Designing a minibinder for TonB

A phenylalanine sits on a helix of the energy transducer TonB from Prevotellaceae, in a site that also takes in neighboring strands and an acidic loop. An 89-residue helical minibinder lies across this surface. Everything said here about structures and binding comes from computation, not measurement.

Target sequence: MSERLYKRKLDENAFSEKIEEENVNGKEINKEEDVFDVVEEMPLFPEGISALFEYVSKSIQYPEAAKMKEVQGRVIVTFIVEKDGSISNAKVVKSVEPSLDEEALRVVSTMPKWVPGKQCGEPVRVKYTLPVTFRL

Starting binder: MLKELLKEIIELEKKAFKKSKEGDDDAAMILFGLTLLRQALRQNEIKNADSARKMVKEFIEEAKSDDEVLKEITKFLKKVKKYLKKLSQ

Each step makes one substitution in the working design, the best binder so far, and is compared with it.

What does tyrosine in place of Lys21, on the binder's first helix, do?

Prediction: The ranking hardly moves. Lysine has no stable partner, and the ring reaches target Leu5, outside the main site, to no evident benefit. Lys21 stays.

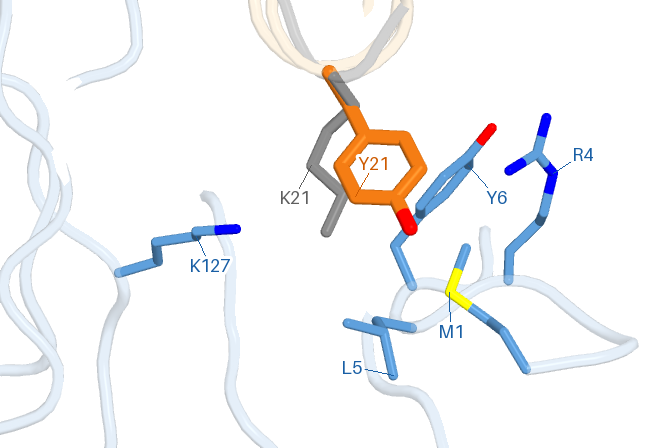
Tyrosine in place of Lys21 near target Leu5, with the old side chain gray (overlaid on the new pose), the new one orange and target residues blue. The close-ups each come from a single predicted structure, whose polar contacts are dashed; the text follows the consensus of the predictions, so the two can differ.

What about glutamine in place of Arg38, on the second helix?

Prediction: The modelled interface improves greatly. Arginine hydrogen-bonds to the backbone of target Val39 and Glu40. Glutamine instead bonds to the backbone of target Met42 and rests against that residue. Binder Ile10, Phe17 and Thr35 also gain contacts, with target Glu40, Lys127 and Tyr128 respectively. The shorter amide may let the binder settle closer. Gln38 joins the working design.

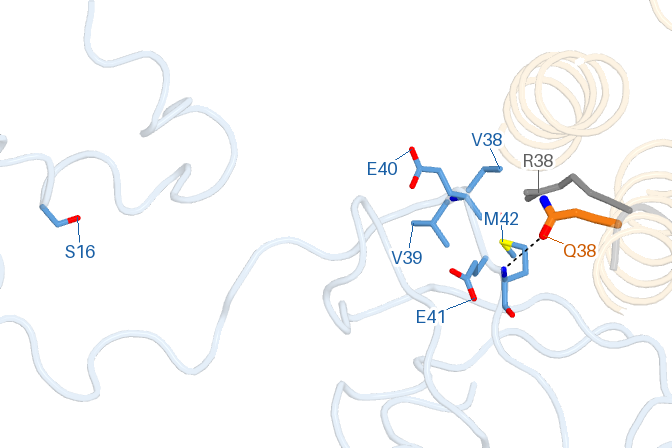
Glutamine in place of Arg38, beside target Val39, Glu40 and Met42.

How does serine in place of Phe32, on the second helix, fare?

Prediction: It ranks far worse. The ring lies against target Phe53, Tyr128, Leu130 and Pro131, whereas serine reaches only Thr129, Leu130 and Pro131. The binder shifts, forming a hydrogen bond and a salt bridge elsewhere but losing contacts at its Ile10, Phe17 and Ala28. A small polar group probably cannot fill this hydrophobic patch. Phe32 stays.

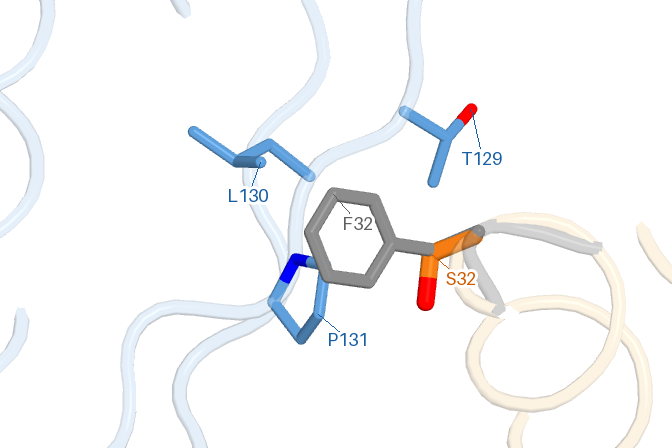
Serine in place of Phe32, old binder overlaid on the new pose, with target Thr129, Leu130 and Pro131.

What follows from leucine in place of Met29, a turn earlier?

Prediction: Predicted affinity is higher. Both side chains touch target Arg74, Ile76 and Pro131, so the contacts do not explain the gain. Leucine is less flexible and may pay less to hold its position. Leu29 is carried forward.

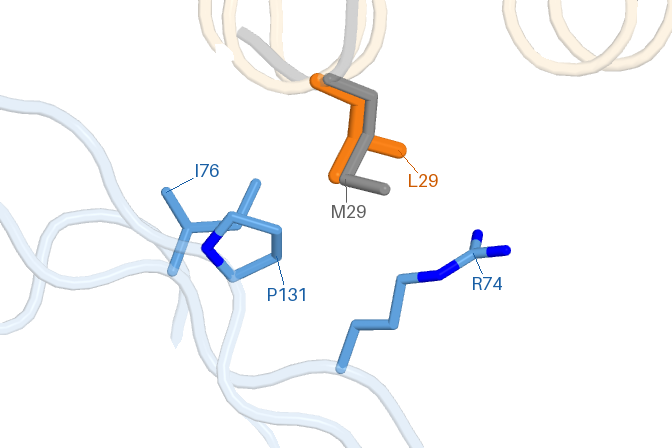
Leucine in place of Met29, with target Arg74, Ile76 and Pro131.

And threonine in place of Gln39, further along that helix?

Prediction: This substitution is predicted to improve binding. Glutamine hydrogen-bonds to the backbone of target Pro43 and touches Leu44. Threonine trades both for packing against target Ile49, which suggests that a compact side chain suits this spot. Thr39 is adopted.

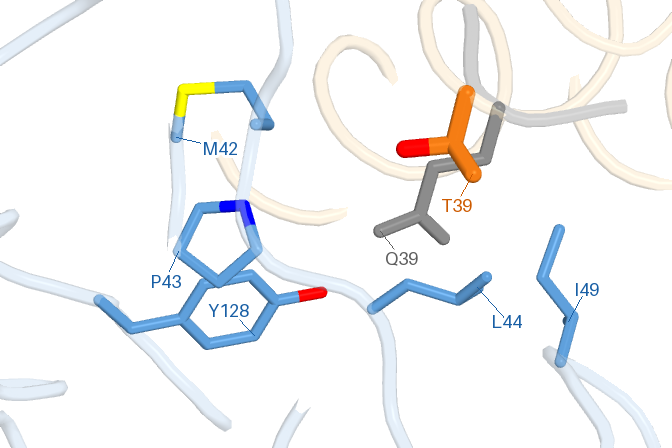
Threonine in place of Gln39, with target Pro43, Leu44 and Ile49.

What happens with leucine in place of the binder's Gln38?

Prediction: The modelled interface deteriorates sharply. Glutamine now hydrogen-bonds to the backbone of target Val39 and Met42, while leucine only grazes them. Though similar in size, it has no polar group to offer that backbone, the likely cause. Gln38 remains.

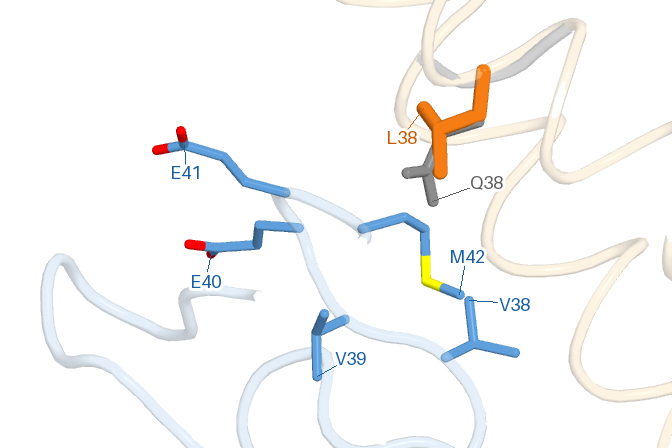
Leucine in place of Gln38, beside target Val39 and Met42.

What does arginine in place of Lys54, on the third helix, bring?

Prediction: Predicted affinity is about the same. The charge is preserved, and neither residue keeps in contact with the target. Lys54 stays.

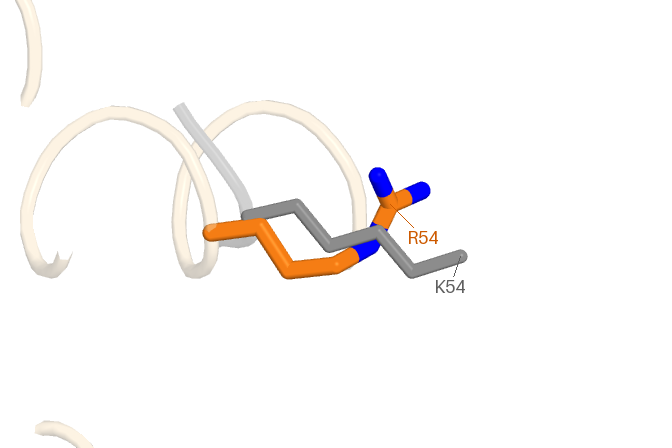
Arginine in place of Lys54, with no target residue near enough to draw.

How does glutamate in place of Arg42, on the second helix, compare?

Prediction: It is predicted to impair binding severely. Arginine hydrogen-bonds to the backbone of target Glu40 and lies against Glu41; glutamate keeps only the latter contact. Binder Gln38 also exchanges its bond to target Met42 for one to Glu40. The acidic loop probably repels the added negative charge. Arg42 is retained.

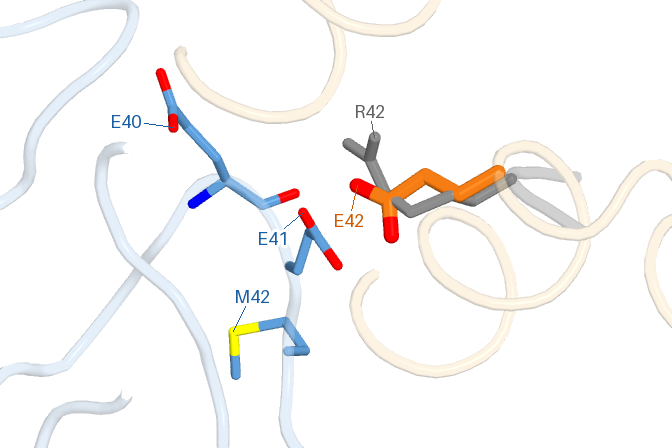
Glutamate in place of Arg42, with target Glu40, Glu41 and Met42.

What about aspartate in place of Asn48, on the third helix?

Prediction: The ranking is essentially level. Asparagine brushes target Ile49 and Ser50. Aspartate sits more firmly on Ile49, and binder Thr39 reaches target Met42, without evident gain. Asn48 stays.

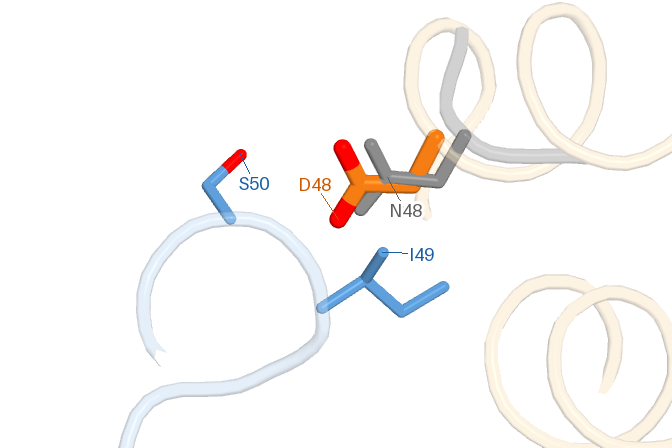
Aspartate in place of Asn48, with target Ile49 and Ser50.

What comes of alanine in place of Ser20, on the first helix?

Prediction: The modelled interface is little changed. Alanine favors helices, but neither side chain has a lasting target contact. Ser20 remains.

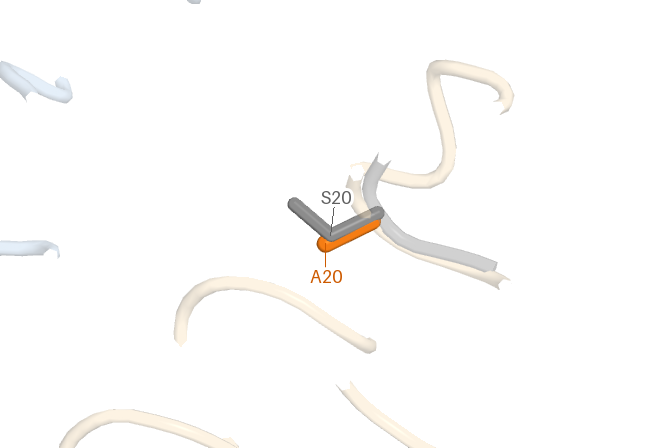
Alanine in place of Ser20, with no target residue in drawing range.

And methionine in place of Ala52, on the third helix?

Prediction: It ranks about equally. Methionine reaches target Phe53, which alanine does not, but other binder residues already cover that ring, perhaps leaving little to gain. Ala52 stays.

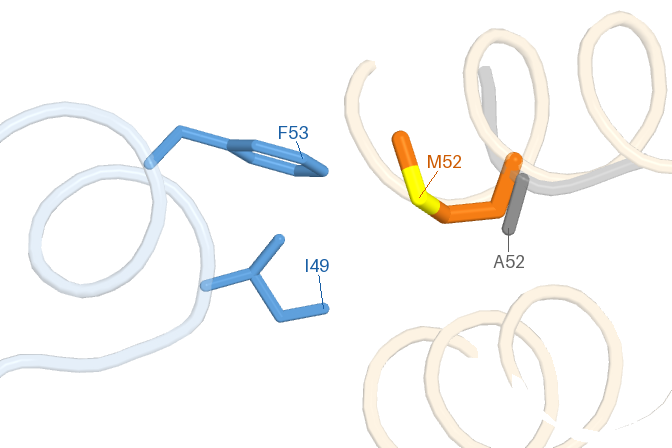
Methionine in place of Ala52, with target Ile49 and Phe53.

How does leucine in place of Ile10, on the first helix, fare?

Prediction: Predicted affinity barely changes. Isoleucine touches target Val38, and leucine extends to Val39 and Glu40 as well. Either hydrophobic shape seems adequate. Ile10 is kept.

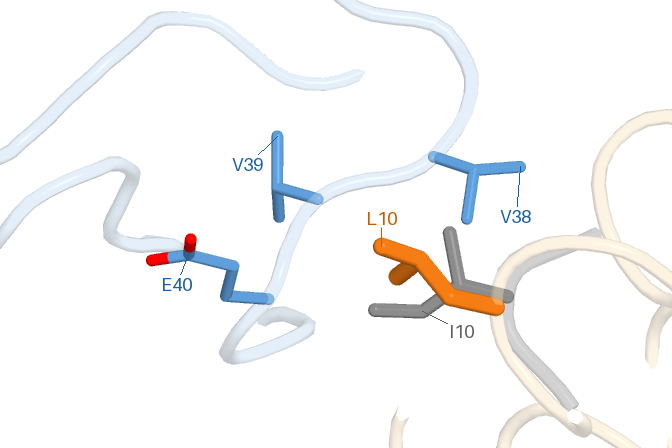
Leucine in place of Ile10, with target Val38, Val39 and Glu40.

What does glycine in place of Ala28, on the second helix, do?

Prediction: The design ranks worse. Alanine's methyl group rests on target Ile76, while glycine only skims Thr129. Lost packing and a more flexible helix may both contribute. Ala28 stays.

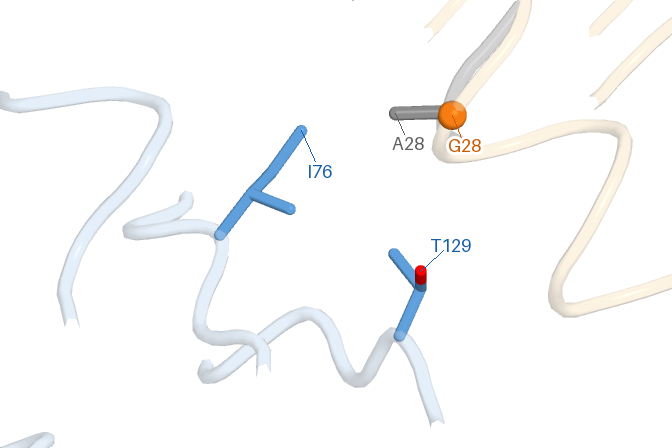
Glycine in place of Ala28, with target Ile76 and Thr129.

What follows from valine in place of Thr35, on the same helix?

Prediction: The modelled interface holds steady. These similarly shaped residues both fit against target Met42 and Tyr128, so the hydroxyl appears dispensable. Thr35 remains.

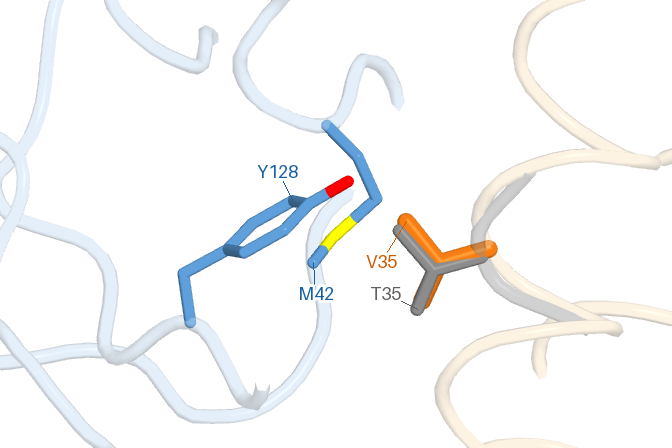
Valine in place of Thr35, with target Met42 and Tyr128.

What about tyrosine in place of Asp25, early in the second helix?

Prediction: It ranks much the same. Aspartate touches target Lys94. Tyrosine keeps that contact, adds Ile76 and Val93, and hydrogen-bonds to the Val93 backbone. The contacts do not explain the lack of gain. Asp25 stays.

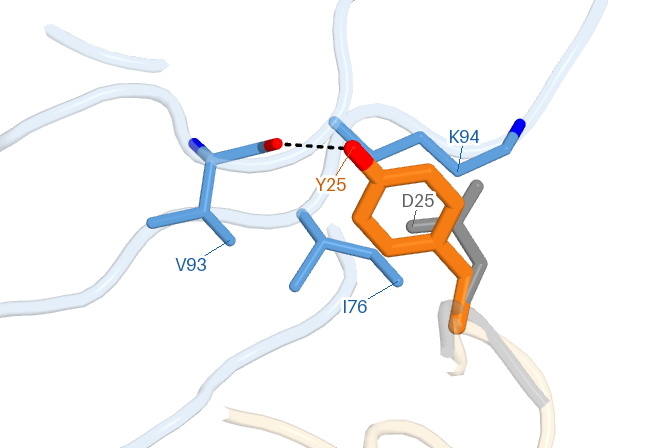
Tyrosine in place of Asp25, with target Ile76, Val93 and Lys94.

What happens with arginine in place of Gln38, restoring the binder's original residue?

Prediction: Predicted affinity is much lower. Arginine bonds to the backbone of target Val39 and Glu40, giving up glutamine's hydrogen bond and packing at Met42. Neither arginine nor leucine bonds to Met42, which suggests that this particular link matters. Gln38 stays.

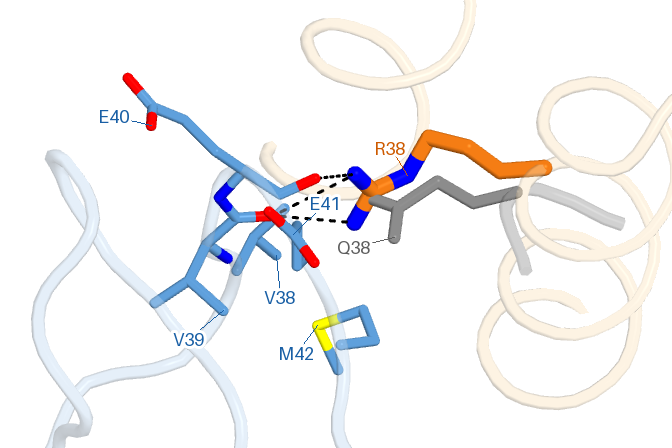
Arginine in place of Gln38, beside target Val39, Glu40 and Met42.

The best design overall carries leucine in place of Met29, glutamine in place of Arg38 and threonine in place of Gln39. It ranks far better than the start, and its interface is predicted with confidence.

Final binder: MLKELLKEIIELEKKAFKKSKEGDDDAALILFGLTLLQTALRQNEIKNADSARKMVKEFIEEAKSDDEVLKEITKFLKKVKKYLKKLSQ

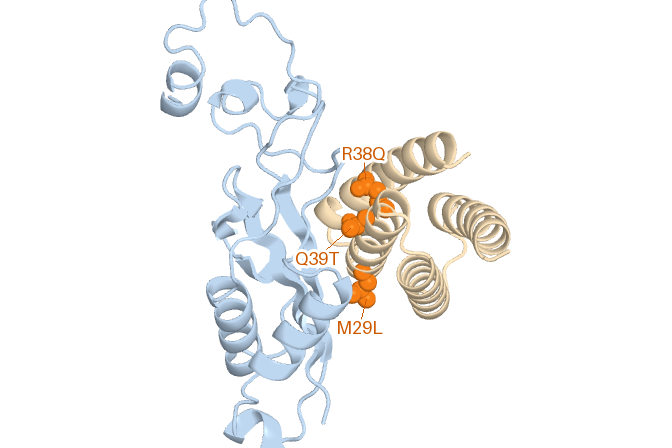
The final complex, with the target pale blue, the binder pale orange and the substituted side chains as orange spheres.

The predictions favor a binder whose second helix brings hydrophobic side chains to the target's helix and strands, and polar ones to its acidic loop. On the hydrophobic side, they favor a large ring at binder position 32 against target Phe53, Tyr128, Leu130 and Pro131, leucine at 29 and alanine at 28 against target Ile76, and compact threonine at 39 against target Ile49. Threonine or valine serves at 35. At the loop, they favor glutamine at binder position 38, bonded to the backbone of target Val39 and Met42, and arginine at 42 beside target Glu40 and Glu41. Binder Leu36 and Met55 on target Phe53, and the salt bridge from binder Glu62 to target Arg74, also feature in the model but are untested.

The predictions argue against shrinking binder positions 28 or 32, putting leucine or arginine at 38, or turning 42 acidic. Extra contacts at the margins, as at 21, 25 and 52, bring no clear predicted benefit.